# Tuning a minibinder against a pH-inducible stress response protein

The binder covers a surface built from one face of a helix, a few neighboring strands and the loops on either side, where nonpolar side chains lie among charged ones. This surface belongs to a pH-inducible stress response protein, a putative kinase from Gammaproteobacteria.

Target sequence, possibly a single domain: MAVSAKHDEFNHWWATEGDWVEEPNYRRNGMSGVQCVERNGKKLYVKRMTHHLFHSVRYPFGRPTIVREVAVIKELERAGVIVPKIVFGEAVKIEGEWRGNAVAGD

Starting 65-residue minibinder: SRKEEVEEAKKILEEIDPELFELLSGYIETVLVGNGVDLSDKKAVRKLFRVAKRVFEEVDKEEEQ

A model of the two together, with the target as the first chain:
Amino acid sequence: MAVSAKHDEFNHWWATEGDWVEEPNYRRNGMSGVQCVERNGKKLYVKRMTHHLFHSVRYPFGRPTIVREVAVIKELERAGVIVPKIVFGEAVKIEGEWRGNAVAGD
Amino acid sequence: SRKEEVEEAKKILEEIDPELFELLSGYIETVLVGNGVDLSDKKAVRKLFRVAKRVFEEVDKEEEQ
């Protein structure tokens, strides 16, 4: 059975494991946490969450709060604050569950 | 120690805005160090976090539109 190939990059980062920087917490029927991984001699921070939805005019049925976090980080960069570069940031719905994944570098 | 200073910075951000704290908690040390903030200088830490709070409020305002 073919799962959609459009999720391949999401699934790659979702399966990545490293050392916990922020241990998982379980709120609003979901999980979130941050791990640090090393790729090509550089540290990356992988944040994962399930559920944790926010609602807005753009997303009346909800999206994981990681979408809002990525927006905040990008706006901080525009404001001249040195922030980790967002390498990957997506939210997908898999098997009825919203998942969010954000990967940031130095 | 640096670990203790990072934990104090986290408490400062949580005092300023608990929701913003949750969004940034995994990045706090990286952002402070990356911007040249002396972790022992609590005024500088608060100043950076107040900039982040203003950005957070602007992002929230846009989401309601």

All structures and binding changes here are computed predictions, not measurements. Each mutant is made from and compared with the incumbent, the best design so far, and its swaps carry forward only if it takes that place.

## Mutant 1

Q: Binder V31, in helix 3, grazes target V81, I82 and P84, while binder E64, in helix 4, grazes target V57. What does V31I+E64N do?

A: Predicted binding is greatly improved, and this becomes the incumbent. I31 packs against target V83, N64 rests on target V57 and hydrogen-bonds to its backbone, and binder E63 gains a salt bridge to target R68. Fuller packing and better polar pairing may both contribute.

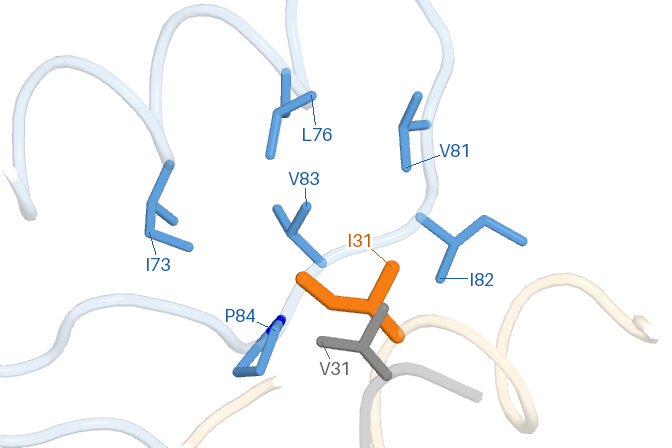
V31I near target V81, I82, V83 and P84, with the old side chain gray, the new one orange and the target's residues blue. Only one of the repeated predictions is pictured each time, with dashes for its possible hydrogen bonds; some don't hold up in repeat predictions, and the text doesn't count them.

## Mutant 2

Q: Binder E62, in helix 4, makes a backbone hydrogen bond to target R58. How does E62R fare?

A: The swap is computed to be unfavorable. R62 keeps that bond and forms a salt bridge with target E75, but approaches target R78. Repulsion there, or lost packing against target I73 and V83, may outweigh the gain.

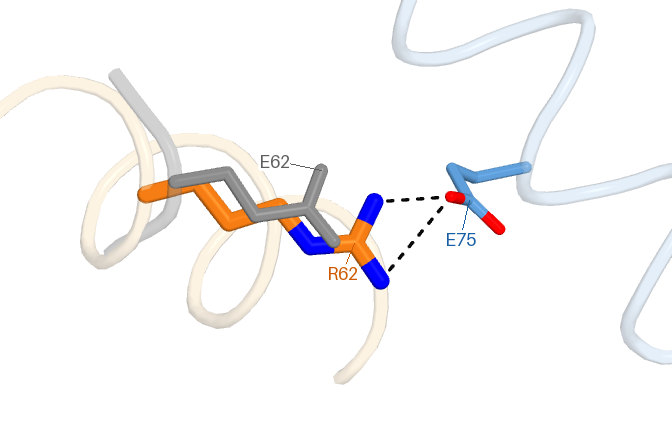
E62R beside target E75.

## Mutant 3

Q: Binder L23, in helix 2, lies against target R68 and E69. In binder helix 4, D60 brushes target R68 and E62 bonds to target R58. What about L23A+D60K+E62R?

A: The combination is predicted to stabilize the complex, and all three swaps carry forward. A23 retains target E69, K60 still only brushes target R68, and R62 both packs and pairs with target E75. Binder L24 and V55 now reach target V72, so perhaps alanine lets the helices settle closer. Since E62R alone loses ground, its companions apparently matter, though their roles cannot be separated.

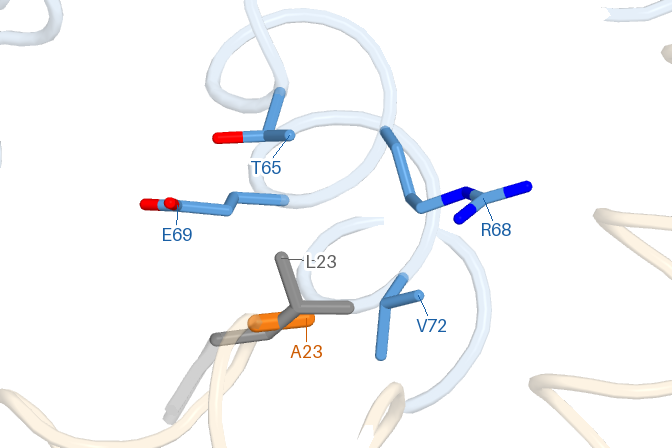
L23A among target T65, R68, E69 and V72.

## Mutant 4

Q: In binder helix 4, V55 contacts target V72, E75 and L76. Binder E63 touches target F54, makes backbone hydrogen bonds to target S56 and R58, and pairs with target R68. What follows from V55R+E63N?

A: This mutant is expected to be a weaker binder. R55 pairs with target E75 and reaches A79 but leaves V72. N63 keeps the loop contacts without the salt bridge. Either the lost charge or arginine's bulk on a largely nonpolar patch could be responsible.

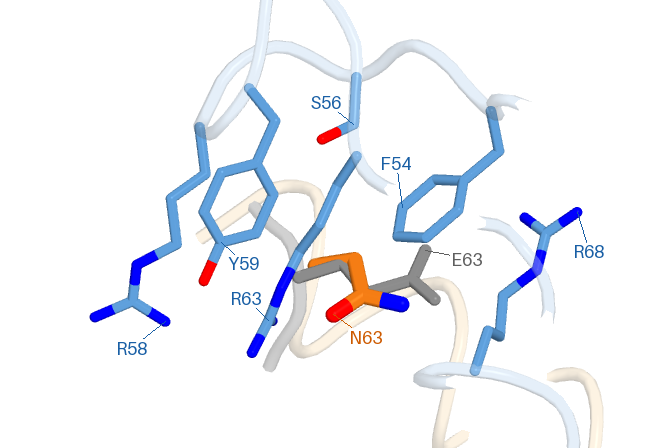
E63N with target F54, S56, R58 and R68.

## Mutant 5

Q: Binder I31 touches target V83. In binder helix 4, R54 skims target A79 and F56 covers target R68 and V72. Does I31V+R54K+F56L change anything?

A: Predicted binding is essentially unchanged, so the incumbent stays. V31 and L56 keep the same partners, while K54 has no lasting contact. Smaller nonpolar side chains seem adequate here, which hints that E64N matters more than I31V in mutant 1.

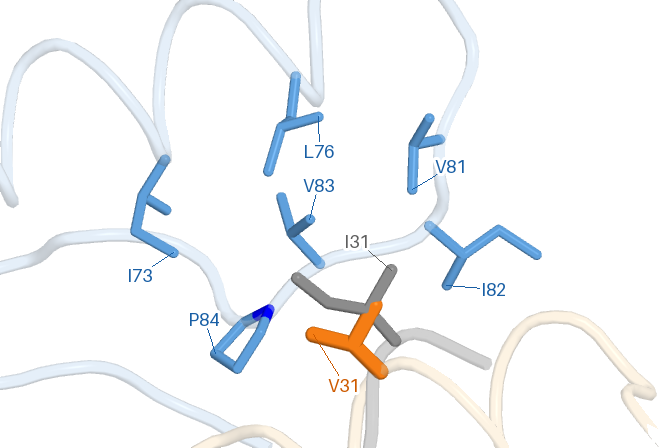
I31V near target V81, I82, V83 and P84.

## Mutant 6

Q: Binder E19, in helix 2, shares target R68 as a salt-bridge partner with binder E63, and binder N64 bonds to the backbone of target V57. What is the effect of E19Y+E63D+N64Y?

A: It is predicted to destabilize the complex. Y19 merely grazes target R28. The shorter D63 holds the target loop but no longer pairs with R68, and Y64 touches target V57 without the hydrogen bond. Any of these polar losses could explain the decline.

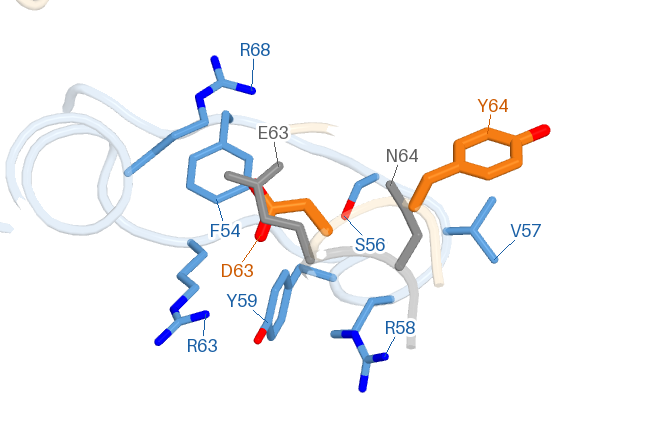
E63D+N64Y with target F54, S56, V57, R58, Y59 and R68.

## Mutant 7

Q: Binder L24, in helix 2, meets target V72 and L76, and binder L48, in helix 4, meets target V81. How does L24M+L48V compare?

A: The pair is computed to be roughly neutral and is not kept. M24 retains only target V72, and the shorter V48 falls out of steady contact. The lost packing appears dispensable in this setting.

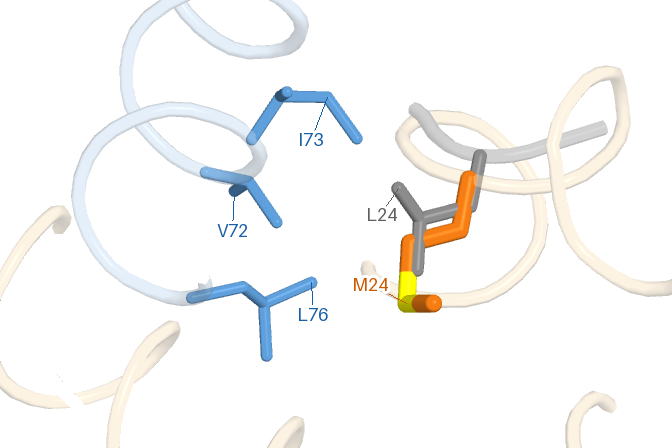
L24M beside target V72, I73 and L76.

## Mutant 8

Q: Binder E19 forms a salt bridge with target R68. What happens with E19P?

A: Predicted binding is about unchanged, and E19 stays. Proline hardly reaches target R68, and binder L48 slips off target V81. This salt bridge seems to add little, pointing to binder positions 63 and 64 as the likelier trouble in mutant 6.

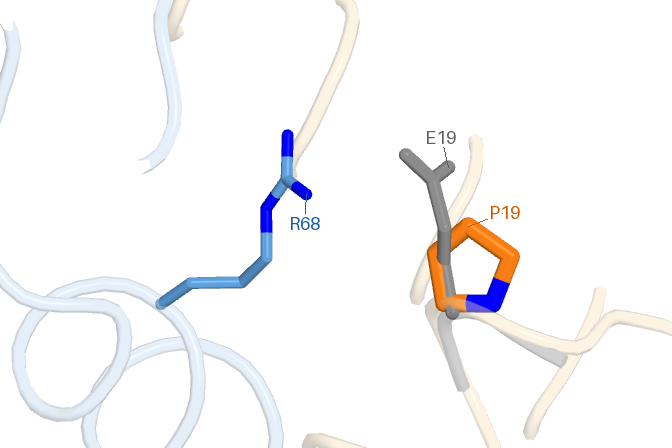
E19P beside target R68.

## Mutant 9

Q: Binder G34, in helix 3, scarcely meets target I82, while binder R62 packs and pairs with target E75. What does G34A+R62K bring?

A: The mutant is expected to bind about as well as the incumbent, which remains. A34 sits against target I82, while K62 loses target E75 but keeps its backbone bond to target R58. The effects may be small, or they may cancel.

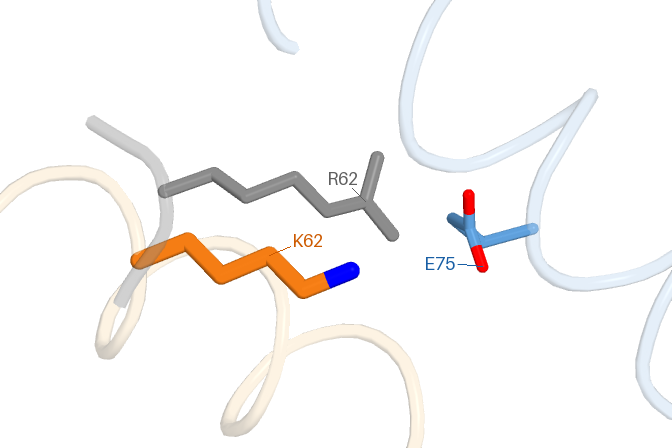
R62K beside target E75.

## Mutant 10

Q: Binder A23 touches target E69, binder K60 skims target R68, and binder E63 pairs with that same arginine. How does A23S+K60Q+E63Q turn out?

A: Predicted binding is reduced. S23 hydrogen-bonds to target R68, Q60 has no stable partner, and Q63 preserves the loop contacts. Target R68, however, loses its salt bridges to binder positions 19 and 63. Because E19P is tolerated, neutralizing position 63 is the more plausible cost, though it is not isolated.

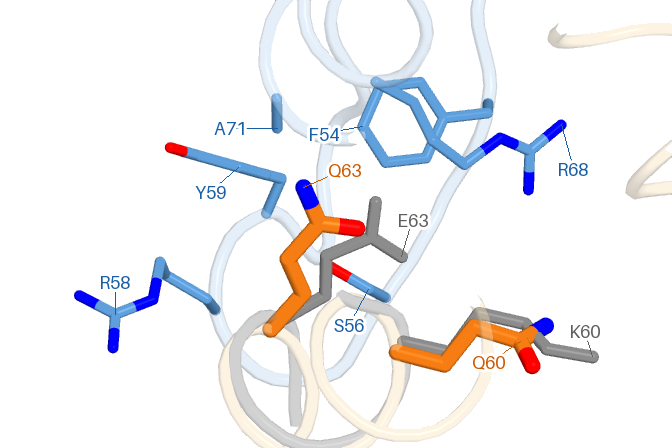
K60Q+E63Q with target F54, S56, R58, R68 and A71.

## Mutant 11

Q: Binder T30, in helix 3, leans on target P84. What is the result of T30P?

A: The swap is computed to be favorable and joins the incumbent. P30 lies against target Y45. Binder K10 gains a salt bridge to target E22, binder E22 a backbone bond to target K47, and binder K60 packing against target R68, although some contact with target V72 goes. Proline suits aromatic faces and may also stiffen this early part of the helix.

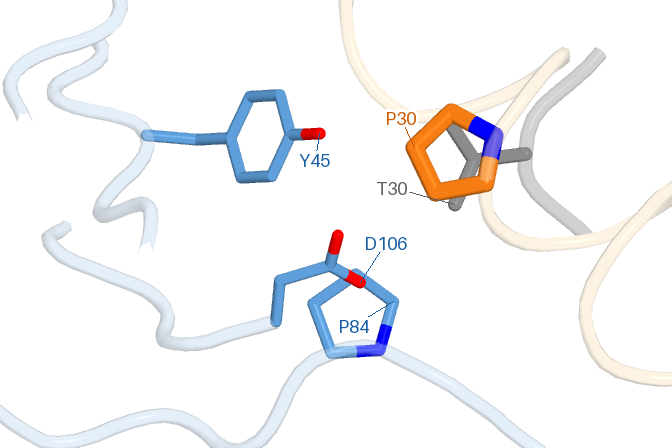
T30P with target Y45, P84 and D106.

## Mutant 12

Q: In binder helix 4, K53 has no regular partner, while V59 nestles against target A71, V72 and E75. Where does K53Y+V59F lead?

A: It is predicted to destabilize the complex severely. Y53 likewise finds no partner. F59 contacts target R68, A71 and V72, and binder P30 comes off target Y45. The ring at position 59 is probably too large for the space between the helices, though K53Y may contribute.

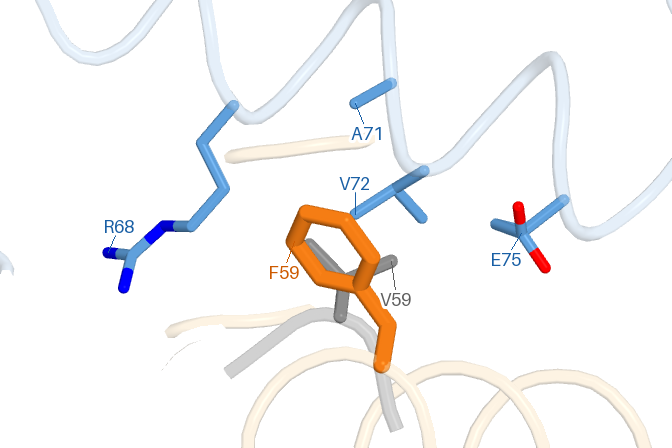
V59F among target R68, A71, V72 and E75.

## Mutant 13

Q: Binder E63 and N64 engage the target loop from F54 to R58, with E63 also pairing with target R68. What comes of E63V+N64M?

A: The result is expected to be a much weaker binder. Both new side chains touch target F54, and V63 also touches target R68, but the salt bridge and the bonds to the backbone of target V57 and R58 disappear. Nonpolar contact seems a poor substitute for these polar links.

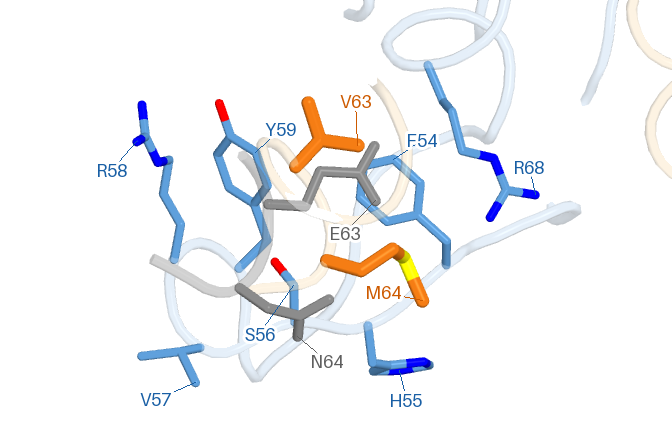
E63V+N64M with target F54, S56, V57, R58 and R68.

## Mutant 14

Q: Binder N64 rests on target V57 and bonds to its backbone. What does N64M do alone?

A: Predicted binding is reduced, though less than in mutant 13. M64 still touches target V57 but lacks the hydrogen bond, suggesting that asparagine's amide matters. The comparison also implies that E63V adds a cost of its own.

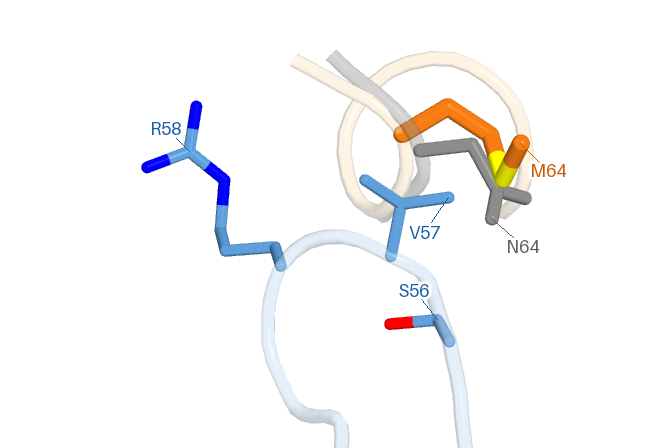
N64M beside target S56, V57 and R58.

## Mutant 15

Q: Binder K10, in helix 1, pairs with target E22, and binder L48 touches target V81. How does K10D+L48Y perform?

A: The pair is computed to be unfavorable. D10 loses the salt bridge, Y48 stays on target V81, and binder Y27 leaves target P84. Reversing a charge opposite a glutamate is a plausible cause, but tyrosine's bulk cannot be excluded.

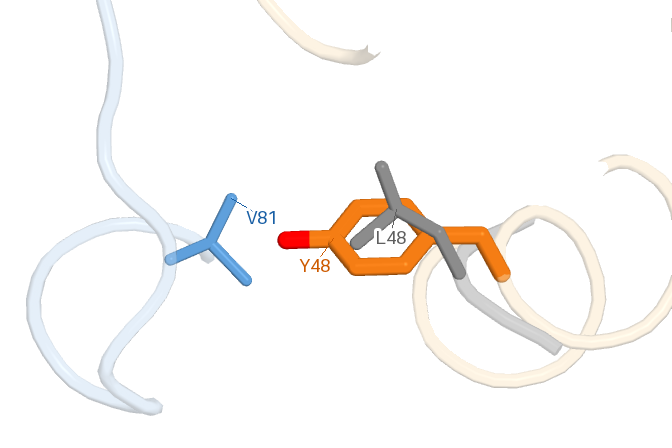
L48Y beside target V81.

## Mutant 16

Q: Binder G34 makes only glancing contact with target I82. What does G34A do by itself?

A: Predicted binding is effectively unchanged, and glycine stays. The added methyl group meets target I82, while binder S25 loses its backbone bond to target K47. There appears to be room for alanine but no net reward.

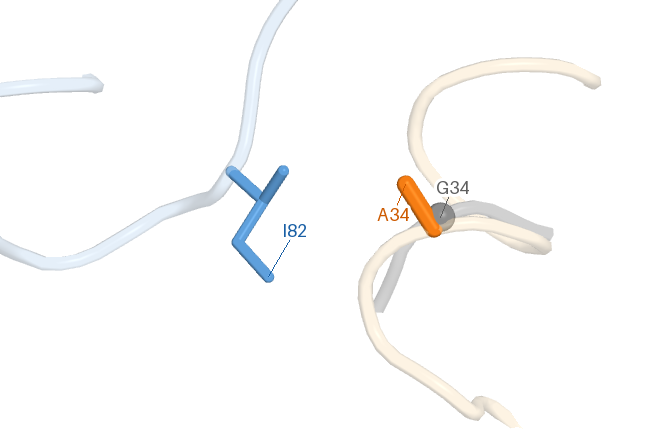
G34A beside target I82.

## Mutant 17

Q: Binder A23 contacts target E69, and binder N35, in helix 3, lies against target I82 and hydrogen-bonds to its backbone. What about A23R+N35M?

A: This mutant is expected to be a weaker binder. R23 spreads over target T65, R68 and E69, pairing with the last. M35 touches target V81 and I82 without the hydrogen bond, and backbone bonds to target K47 also vanish. These losses may outweigh the new contacts.

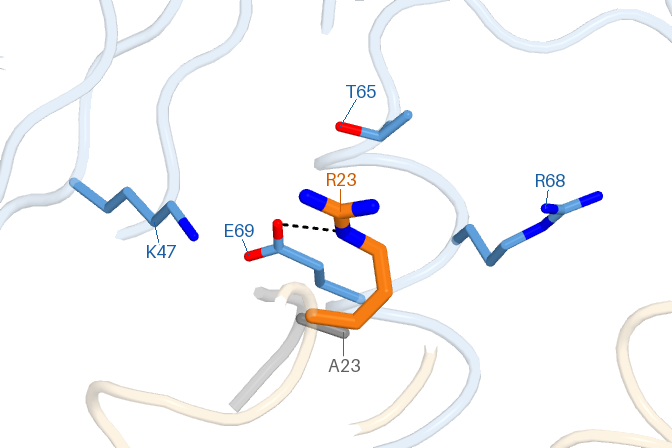
A23R with target K47, T65, R68 and E69.

## Mutant 18

Q: Binder E19 pairs with target R68, binder N35 bonds to target I82, and binder L48 touches target V81. What does E19Q+N35W+L48I do?

A: Predicted binding is sharply reduced, and the binder sits differently on the target. Q19 has no lasting contact, W35 bonds to target E69 and lies against target I73 and I86, and I48 meets target L76. Tryptophan may not fit asparagine's site, but no single swap can be blamed.

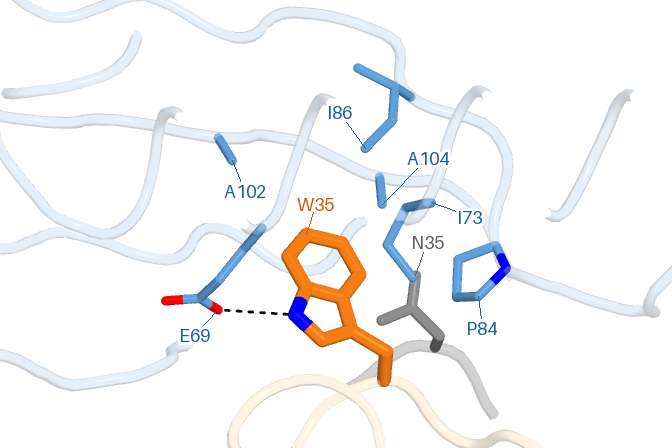
N35W near target E69, I73 and I86, with the old binder overlaid on the new placement.

## The best design and what the target wants

Mutant 11 is the overall best. It carries L23A+T30P+V31I+D60K+E62R+E64N, its interface is modelled with confidence, and its predicted binding is greatly improved over the start.

Final sequence: SRKEEVEEAKKILEEIDPELFEALSGYIEPILVGNGVDLSDKKAVRKLFRVAKRVFEEVKKRENQ

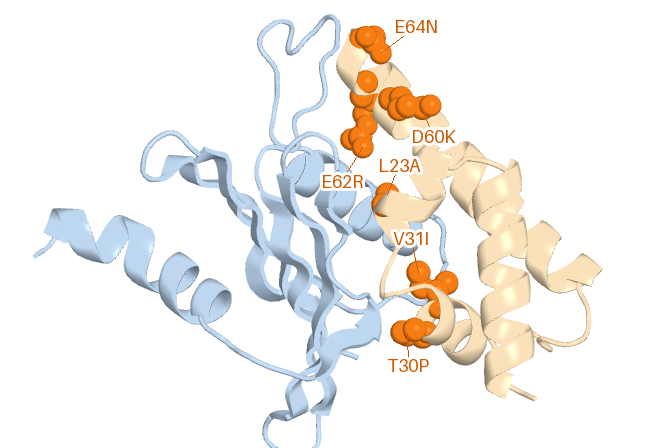
The final complex, with the target pale blue, the binder pale orange and side chains that differ from the start as orange spheres.

The predictions favor a polar end to binder helix 4: asparagine at 64 to bond with the backbone of target V57, and glutamate at 63 to hold the same loop while reaching target R68. Every mutant replacing E63 fares worse, although each includes other swaps. They also favor proline at binder position 30, against target Y45.

Between these sites, binder V55, F56 and V59 cover the target helix, and binder Y27 and I31 lie around target P84. Nonpolar packing appears to suit these patches, with a compact side chain preferred at 59. Less directly, the predictions support a small residue at binder position 23, asparagine at 35 for the backbone of target I82, and a positive charge at 10 facing target E22. Arginine at binder position 62 is favored only in combination, while positions 19, 24, 31, 34, 48, 54 and 56 tolerate some change.

The predictions argue against bulky rings at binder positions 35 and 59, and against trading hydrogen bonds to the target's backbone for nonpolar contact alone.